The surface we are looking at belongs to deoxycytidylate deaminase from a Cytophagales bacterium. It takes in neighboring strands, the loops that follow them and parts of nearby helices, mixing acidic side chains with hydrophobic ones. Our binder is an antibody Fv, numbered sequentially along each chain. Nothing here comes from the bench: structures and binding outcomes alike are computed.

The target: MMSWEEYAMALAGVAALKSKDPYVKVGCCLLRHDNTIASLGYNGFPSGVEEDWSDRDERRKYVNHSEQNALRFVKPNECYLAAVTLLPCNDCLKSLASYGIKKVIYREVYDKDDSSLTLANKFGIELEQLDYPLKLS

The starting binder: VH: EVQLLESGGGLVQPGGSLRLSCAASGFSISSYTMSWVRQAPGKGLEWVSAIRGRDGNTYYADSVKGRFTISRDNSKNTLYLQMNSLRAEDTAVYYCAKLGLVKSYWGQGTLVTVSS VL: DIQMTQSPSSLSASVGDRVTITCRASQSVKSFLNWYQQKPGKAPKLLIYAAEVLESGVPSRFSGSGSGTDFTLTISSLQPEDFATYYCQQSKKGHPATFGQGTKVEIK

Predicted starting complex, target first:
Amino acid sequence: MMSWEEYAMALAGVAALKSKDPYVKVGCCLLRHDNTIASLGYNGFPSGVEEDWSDRDERRKYVNHSEQNALRFVKPNECYLAAVTLLPCNDCLKSLASYGIKKVIYREVYDKDDSSLTLANKFGIELEQLDYPLKLS
Amino acid sequence: EVQLLESGGGLVQPGGSLRLSCAASGFSISSYTMSWVRQAPGKGLEWVSAIRGRDGNTYYADSVKGRFTISRDNSKNTLYLQMNSLRAEDTAVYYCAKLGLVKSYWGQGTLVTVSS
Amino acid sequence: DIQMTQSPSSLSASVGDRVTITCRASQSVKSFLNWYQQKPGKAPKLLIYAAEVLESGVPSRFSGSGSGTDFTLTISSLQPEDFATYYCQQSKKGHPATFGQGTKVEIK
């Protein structure tokens, strides 16, 4: 049977499919303490911002990470688990910690921010890589 | 509790074949990259092969490529290593491992001896 | 492929000694570096991940430092149970996952 963590990662993977980013599509799923779904997010421009994906460096100024987009819909301490398709950067880990997230599961790692593992440890956030294959039958 | 239990090791002549098994419990192997790592007597650790969880893509060390095949049976939660065309230098303890950035889990190992 | 080179290959030390083991990567692995302890007949045991973070249950006499290509494992006061072989392993690329050749710490 699919575990709650596998379930959350599969949902994060589905959320990532909504991203319009031509380089990296990232999804996030937040679970409450009773394992109900609190939020889904994906990386993208804020609502109402003109979307220009053609200049990689320029778009980074305006594109929100999936974790930040998911967190805007929850209250502090509402959720214990974040499933993210990419290891969160330092800023996203700080936000997740501020919201009381106890565990972060991630699927992929790119060389964005190598201090995330140390930072998660400092915050008491458990990290675990989960490379769950989503197969819908 | 995560457990990895290897089996299938033994004595084999050069050119022979063996299949190693690794029964996993406490987690689903389909959700993680699983690896085989070997250690020749008195030597260091050598990565042999891996299978990626999300897509089942397989990876091999140059020393075993073409001779060894990693596979898994997700319904039995079991990882396999098919070893063909065995050579004396393949003599080692073979570990099944779940390797990650912040955690690793290892089985007890199974000894493969390739000798005339 | 990323090659990992440990130094020394072996050392002899007494209980209470400060022990230092180094590991060099052939290219930057940033902070993605693990240290393992292995006793005869046993599987490797993770001591340190992310170059400096102690795994749960590992005594504080173990510490790790470094980033990029040069890393150090230190045992501040060697205990009888610390006589083992130690391996570094880069975790930046998992295919291939590469280990140092090992450092055997023996009782003097």
């Amino acid at each position: 049977m699919m575990s709650w963590e596998e379930y959350a990662m599969a949902l994060a993977g589905v959320a990532a499919l909504k991203s319009k980013d031509p380089y990296v599509k990232v999804g996030c799923c937040l679970l409450r303490h009773d394992n109900t779904i609190a939020s889904l997010g994906y990386n993208g421009f804020p609502s109402g911002v003109e979307e220009d994906w053609s200049d990689r460096d320029e778009r980074r100024k305006y594109v929100n990470h999936s974790e930040q987009n998911a967190l805007r819909f929850v209250k502090p301490n509402e959720c214990y688990l974040a499933a993210v398709t990419l290891l969160p950067c330092n800023d996203c880990l700080k936000s997740l910690a501020s919201y009381g997230i106890k565990k972060v599961i991630y699927r992929e790692v790119y060389d964005k921010d190598d201090s995330s593992l140390t930072l998660a440890n400092k915050f008491g956030i458990e990290l675990e890589q989960l490379d769950y294959p989503l197969k819908l039958s | 509790e995560v457990q990895l239990l290897e089996s299938g090791g033994g004595l084999v002549q050069p050119g022979g074949s063996l299949r190693l098994s690794c029964a996993a419990s406490g987690f689903s192997i389909s959700s993680y990259t699983m690896s085989w790592v070997r250690q020749a007597p008195g030597k260091g650790l050598e990565w042999v092969s891996a299978i990626r969880g999300r897509d089942g893509n397989t990876y091999y060390a140059d020393s075993v490529k073409g001779r060894f095949t990693i596979s898994r049976d997700n319904s039995k939660n079991t990882l396999y290593l098919q070893m063909n065309s065995l050579r004396a230098e393949d003599t080692a303890v073979y570990y099944c491992a779940k390797l990650g950035l912040v955690k690793s889990y290892w089985g007890q190992g199974t000894l493969v001896t390739v000798s005339s | 492929d990323i090659q990992m080179t440990q130094s020394p290959s072996s050392l002899s030390a007494s209980v209470g000694d400060r022990v230092t083991i180094t590991c060099r990567a052939s290219q930057s692995v940033k902070s993605f570096l693990n240290w393992y302890q292995q006793k005869p007949g046993k599987a490797p045991k993770l001591l340190i991940y992310a170059a400096e973070v102690l795994e749960s249950g590992v005594p504080s006499r173990f510490s790790g430092s470094g980033s990029g290509t040069d890393f150090t494992l230190t045992i501040s006061s060697l205990q009888p149970e610390d006589f083992a072989t130690y391996y570094c392993q880069q975790s930046k690329k998992g295919h291939p996952a590469t280990f140092g050749q090992g450092t055997k710490v023996e009782i003097k």

A script picks the mutations, and each trial modifies the best design so far, which we call the parent sequence.

## Trial 1

We begin with heavy-chain Y32→H / light-chain S31→K. The tyrosine hydrogen-bonds to target E128 and rests against Q129 and L130, while the serine hydrogen-bonds with D114. The binder is predicted to outperform the parent sequence, so both mutations stay.

The histidine keeps L130 and bonds to the backbone of Q129. The lysine only grazes D114, and heavy-chain G53 loses its bond to D131. Added positive charge may suit this acidic surface, but we cannot apportion the credit.

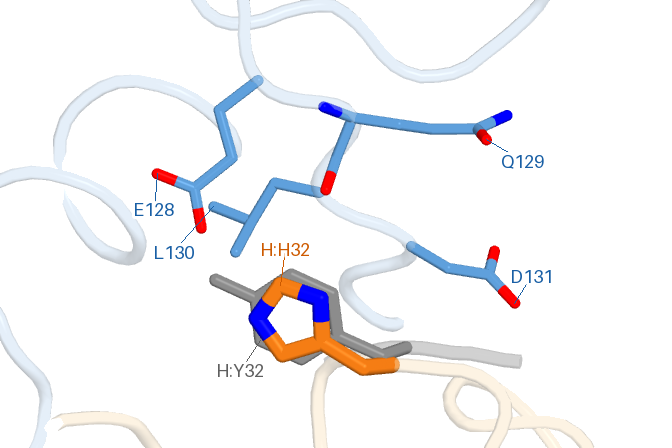
Heavy-chain Y32→H beside target E128, Q129, L130 and D131, with the old side chain gray, the new one orange and the target blue. Here and below, any dashes link polar atoms that lie close in one sampled model; the text counts only contacts that most of the models share.

## Trial 2

Now take heavy-chain R54→Y / V102→P. The arginine forms salt bridges with target E108 and D131, and the valine lies against L117 and L127. With these mutations, the binder is expected to bind far less strongly, and we keep the parent sequence.

Tyrosine holds the D131 backbone and meets Y132 and P133, but cannot pair charges. Proline retains only L127. New backbone bonds elsewhere apparently fail to compensate.

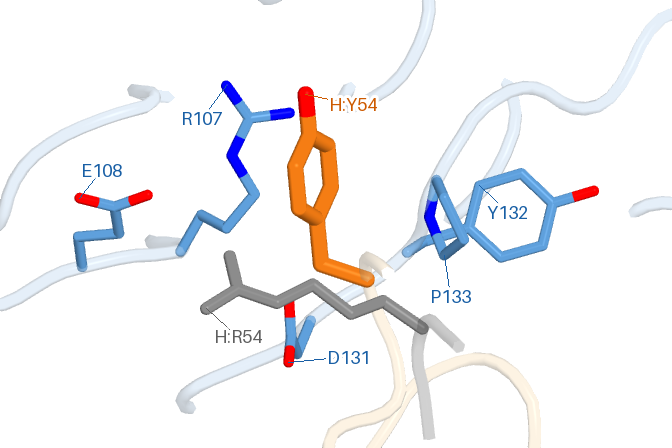
Heavy-chain R54→Y with target R107, E108, D131, Y132 and P133.

## Trial 3

Here we have heavy-chain S28→T / L101→Y / light-chain K30→R. The serine brushes target E6, the leucine touches Y106 and V109, and the lysine contacts D114 and bonds to the D111 backbone. The prediction: a better binder, which becomes the parent sequence.

Threonine still only brushes E6. Tyrosine extends to L117 and Q129, although heavy-chain V102 lets go of L117. Arginine adds a bond to the K112 backbone and a salt bridge with D114, and light-chain K93 pairs with E108. Broader packing and better charge pairing could both contribute.

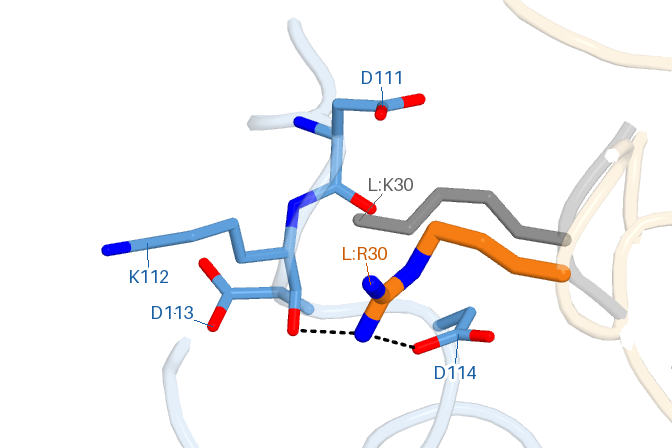
Light-chain K30→R with target D111, K112, D113 and D114.

## Trial 4

Consider heavy-chain T28→S / light-chain Y49→F / A50→G. The threonine is marginally in touch with target E6, as the framework tyrosine is with L117 and N121; the alanine sits against L117. The binder is predicted to fall far short of the parent sequence, which stands.

The complex cannot be modelled reliably, so we have no contacts to read. Earlier designs tolerate the serine, which casts suspicion on the light-chain pair; glycine might remove packing and loosen the loop.

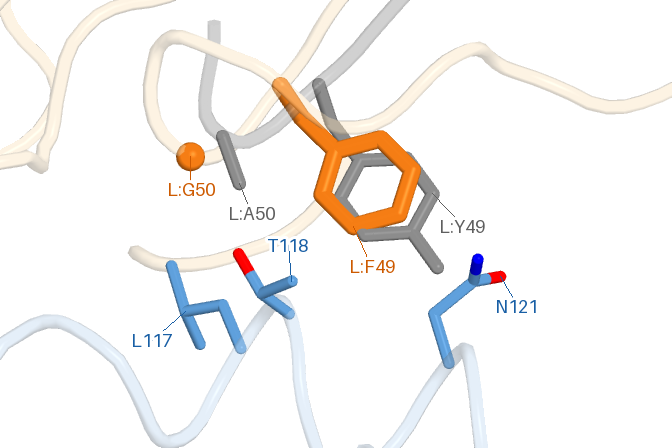
Light-chain A50→G / Y49→F near target L117, T118 and N121.

## Trial 5

This trial brings heavy-chain T33→N / light-chain E55→Q. The threonine skims target D131, and the glutamate has no lasting contact. Bearing these mutations, the binder is computed to bind more strongly, and both are carried forward.

Asparagine skims Q129 and D131, and glutamine still makes no stable contact, so the contacts do not explain the gain. Shedding a negative charge could help against an acidic target.

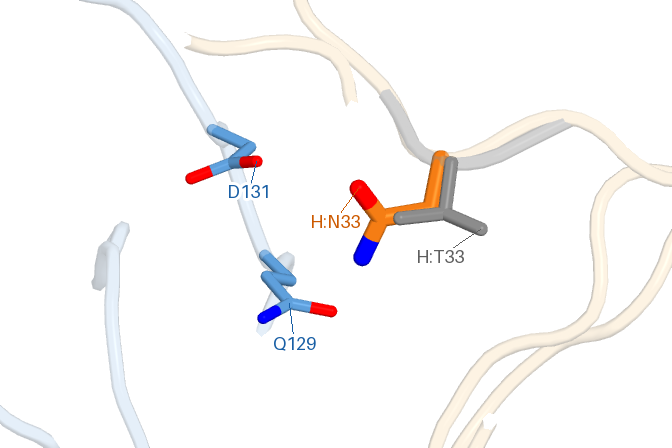
Heavy-chain T33→N near target Q129 and D131.

## Trial 6

We turn to light-chain R30→K / A97→V. The arginine bonds to the target's D111 backbone, touches K112 and forms a salt bridge with D114; the alanine has no regular partner. The modelled result: a worse binder, so neither mutation is kept.

Lysine retains the backbone bond but loses K112 and the salt bridge, while valine engages nothing consistently. Arginine's broad guanidinium group probably spans this site better than an amine does.

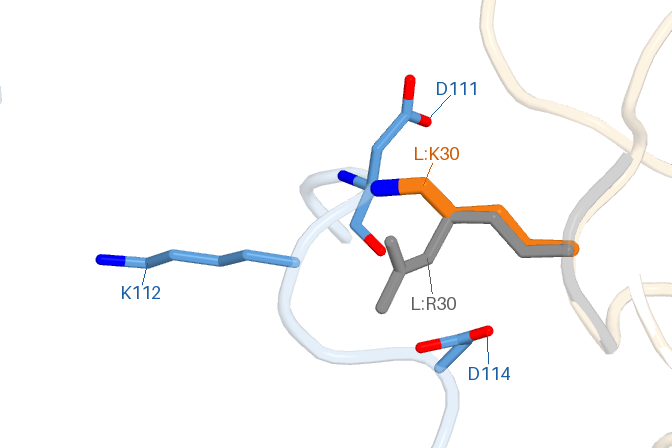
Light-chain R30→K with target D111, K112 and D114.

## Trial 7

Look at heavy-chain S30→G / K98→T / Y101→S. The serine lightly touches target D131, the lysine pairs with E128, and the tyrosine covers Y106, V109, L117 and Q129. The binder is predicted to underperform, leaving the parent sequence in place.

Glycine remains peripheral, threonine disengages, and the new serine hardly reaches Y106 and L117. Heavy-chain K103 takes over E128 but approaches the target's own K103, a like charge. Lost packing and rearranged charges are both plausible costs.

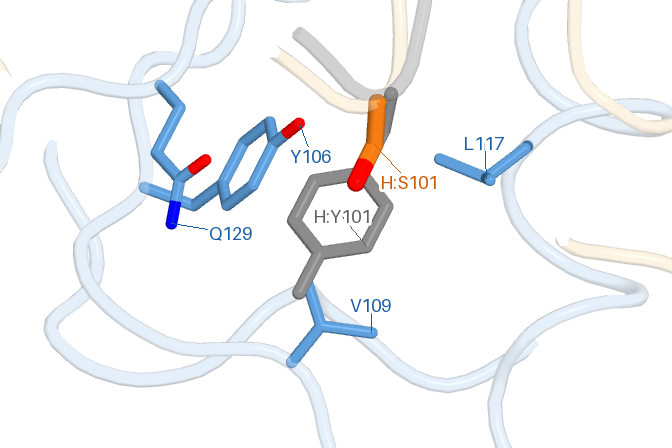
Heavy-chain Y101→S with target Y106, V109, L117 and Q129.

## Trial 8

Our mutations are heavy-chain V102→T / light-chain F32→Y. The valine leans on target L127, and the phenylalanine on V109, D111, D114 and L117. Carrying this pair, the binder is expected to bind much less strongly, and we discard it.

Threonine bonds to the L127 backbone, while tyrosine keeps only D114 and L117. Heavy-chain Y101 also loses L117. Each mutation puts a hydroxyl beside hydrophobic side chains, where giving up water may cost more than it returns.

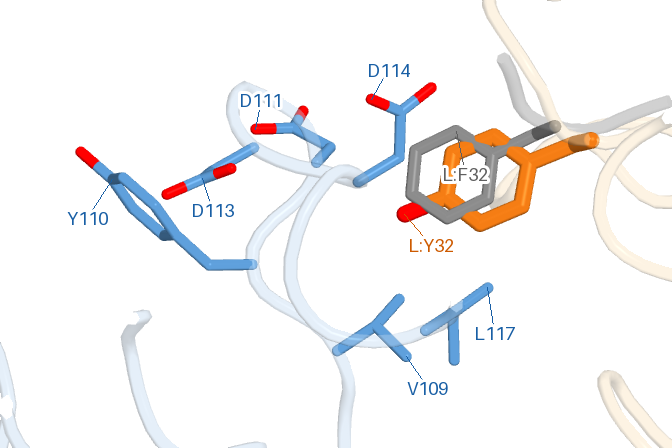
Light-chain F32→Y with target V109, D111, D114 and L117.

## Trial 9

Take heavy-chain Y101→N / light-chain F32→L. Both original rings contact target V109 and L117, with the tyrosine also reaching Y106 and Q129. The computed outcome: a far worse binder, and the parent sequence remains.

Asparagine offers a hydrogen bond to Y106, and leucine touches only D114. Neither covers V109 or L117, which suggests that a polar bond is poor payment for that hydrophobic packing.

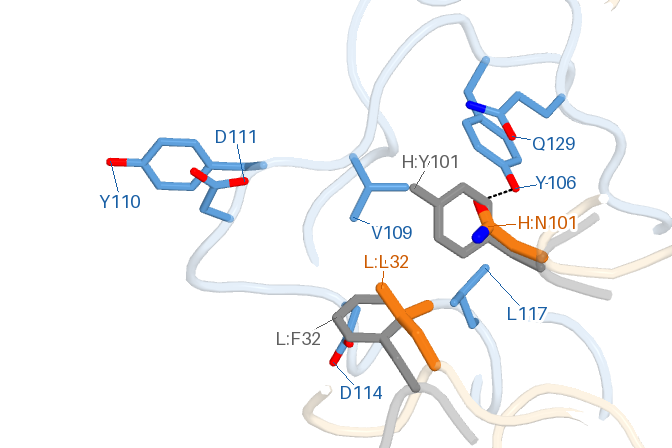
Light-chain F32→L / heavy-chain Y101→N with target Y106, V109, D114 and L117.

## Trial 10

Now consider heavy-chain Y101→F / light-chain E52→D / V53→L. The tyrosine spans target Y106, V109, L117 and Q129, the glutamate hydrogen-bonds to T118, and the valine contacts T118 and N121. The binder is predicted to trail the parent sequence badly, so we keep none of these.

Phenylalanine loses L117, aspartate seems too short to hold T118, and leucine shifts from T118 to L117. Even conservative mutations may spoil the fit along this helix, though we cannot single one out.

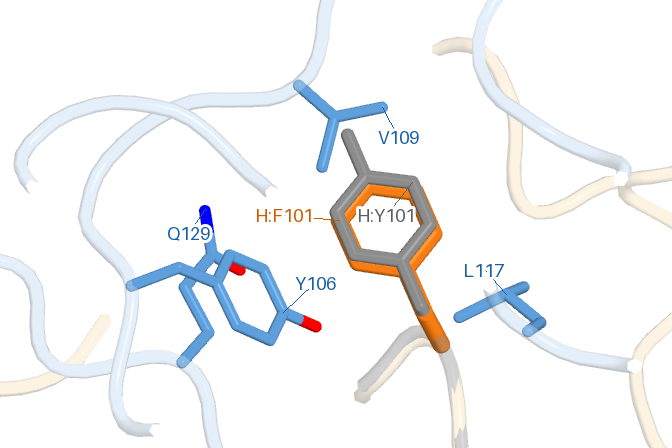
Heavy-chain Y101→F with target Y106, V109, L117 and Q129.

## Trial 11

Here the set is heavy-chain T28→S / light-chain R30→Y / H95→F. In the current parent sequence, the threonine hydrogen-bonds to target E6, the arginine grips D111, K112 and D114, and the histidine has no settled contact. So mutated, the binder is modelled as binding far less strongly, and is set aside.

Serine scarcely meets E6, and phenylalanine finds no partner. Tyrosine keeps the D111 backbone bond but trades D114 for D113. Heavy-chain K98 also releases E128, so lost salt bridges are a likely part of the cost.

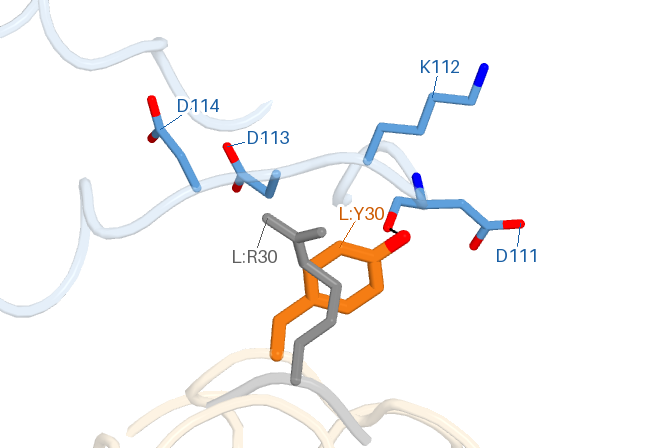
Light-chain R30→Y with target D111, K112, D113 and D114.

## Trial 12

We come to heavy-chain V102→L / light-chain A50→I / V53→S. In that order, the original residues rest on target L127, on L117, and on T118 and N121. The prediction: a much worse binder, so the parent sequence holds.

Leucine adds L117 and isoleucine adds T118, while serine only grazes T118. Meanwhile, heavy-chain K98 and K103 lose their salt bridges to E128 and E126. Extra bulk around L117 may push the binder out of register.

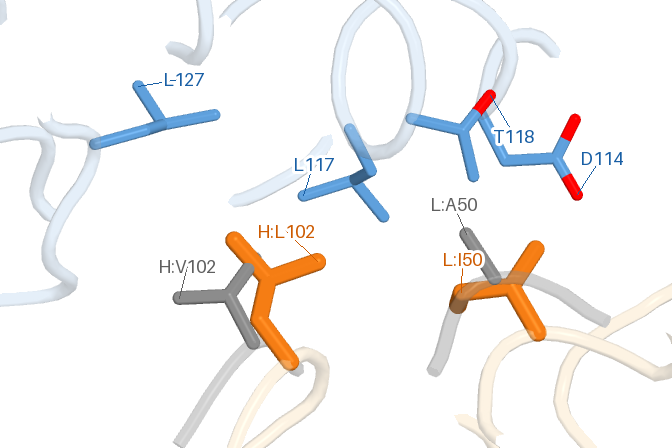
Light-chain A50→I / heavy-chain V102→L with target D114, L117, T118 and L127.

## Trial 13

This pairing is light-chain R30→K / F32→Y. Both original residues contact target D111 and D114; the arginine also reaches K112, and the ring V109 and L117. The binder is expected to underperform the parent sequence, which we retain.

Lysine moves the salt bridge to D111 and loses K112. Tyrosine keeps V109 and L117 but leaves the aspartates. Weaker engagement of D114 may be responsible. The drop is milder than in trial 8, hinting that heavy-chain V102→T did harm there.

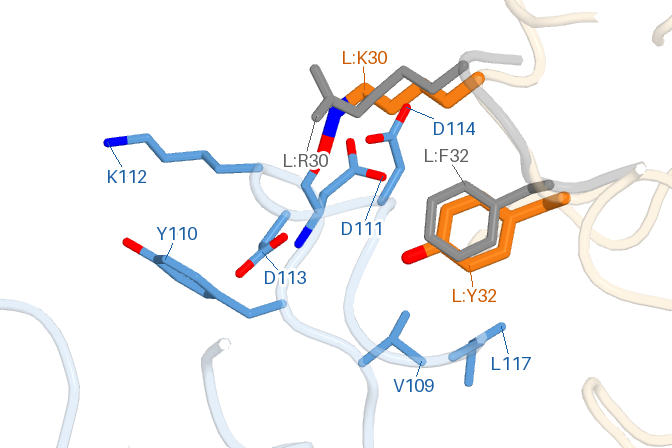
Light-chain F32→Y / R30→K with target V109, D111, K112, D114 and L117.

## Trial 14

Consider heavy-chain Y101→A / light-chain F32→L / E52→L. The rings share target V109 and L117, and the glutamate bonds to T118. With these mutations, the binder is predicted to bind far less strongly, and they are dropped.

No trustworthy arrangement of the complex emerges. As in trial 9, both rings are gone, which plausibly strips the hydrophobic center; leucine also cannot supply the bond to T118.

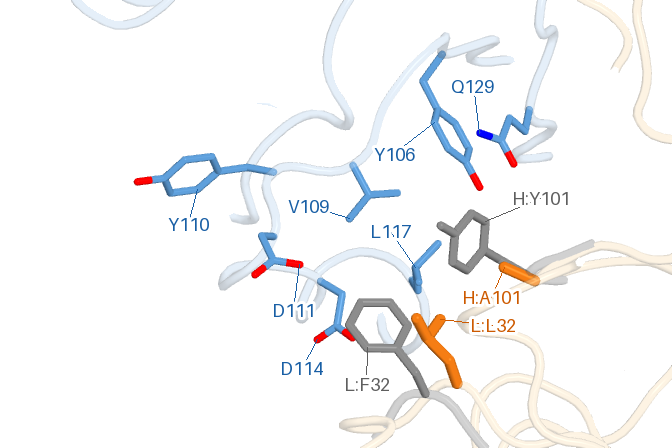
Light-chain F32→L / heavy-chain Y101→A near target Y106, V109, D114 and L117.

## Trial 15

We look at light-chain R30→Q / V53→N. The arginine contacts target D111 and K112 and pairs with D114, while the valine sits on T118 and N121. The computed verdict: a far worse binder, with the parent sequence unchanged.

Glutamine preserves the D111 backbone bond but has no charge for D114. Asparagine adds hydrogen bonds to T118 and N121, yet the heavy chain loses its E128 salt bridge and L127 packing. The local gains seem outweighed.

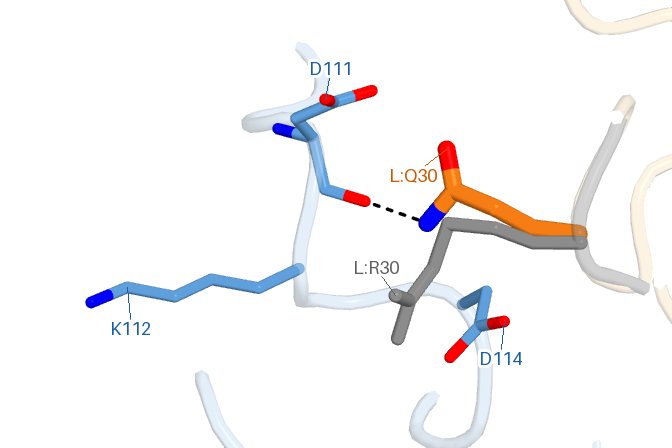
Light-chain R30→Q with target D111, K112 and D114.

## Trial 16

Take heavy-chain R54→K / Y101→G. The arginine bridges target E108 and D131, and the tyrosine lies across Y106, V109, L117 and Q129. The binder is predicted to do far worse than the parent sequence, and is rejected.

Its placement is too uncertain to show contacts. Glycine removes the ring entirely, and lysine may span the acids less well, but we cannot separate these effects.

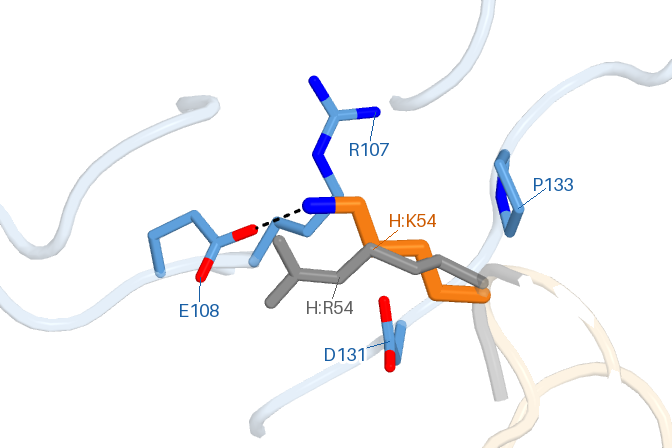
Heavy-chain R54→K near target R107, E108, D131 and P133.

## What the target asks for

The best design comes from trial 5 and is predicted to bind far better than the start, with a confidently modelled interface. It carries heavy-chain S28→T / Y32→H / T33→N / L101→Y and light-chain K30→R / S31→K / E55→Q.

Its sequence: VH: EVQLLESGGGLVQPGGSLRLSCAASGFTISSHNMSWVRQAPGKGLEWVSAIRGRDGNTYYADSVKGRFTISRDNSKNTLYLQMNSLRAEDTAVYYCAKLGYVKSYWGQGTLVTVSS VL: DIQMTQSPSSLSASVGDRVTITCRASQSVRKFLNWYQQKPGKAPKLLIYAAEVLQSGVPSRFSGSGSGTDFTLTISSLQPEDFATYYCQQSKKGHPATFGQGTKVEIK

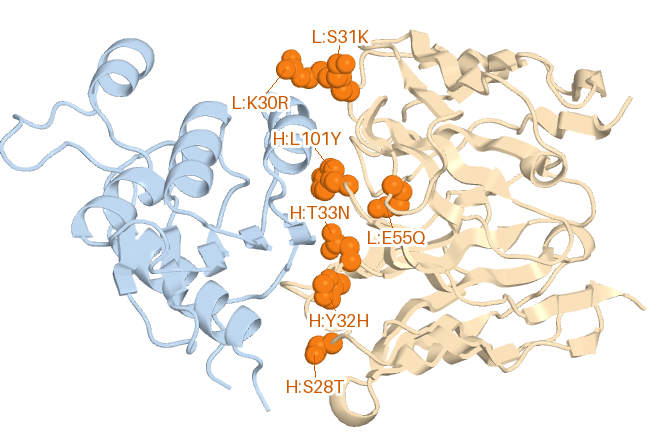
The whole final complex, with the target pale blue, the binder pale orange and side chains that differ from the start as orange spheres.

Because mutations always came in groups, preferences at single positions are inferences. The predictions favor an aromatic center, with heavy-chain Y101 and light-chain F32 covering target V109 and L117. Beside it, they favor compact nonpolar residues: heavy-chain V102 on L127, light-chain A50 on L117, and light-chain V53 on T118 and N121.

Around that center, they favor positive charges facing the target's acids: heavy-chain R54 at E108 and D131, heavy-chain K98 and K103 at E128 and E126, light-chain R30 at D114, and light-chain K92 at D111. Hydrogen bonds complete the fit, from heavy-chain T28 and S31 to E6, heavy-chain H32 to the Q129 backbone, and light-chain E52 to T118.

They disfavor shrinking the rings or changing their hydroxyls, replacing either arginine even with lysine, crowding L117, and trading packing or a salt bridge for a new hydrogen bond.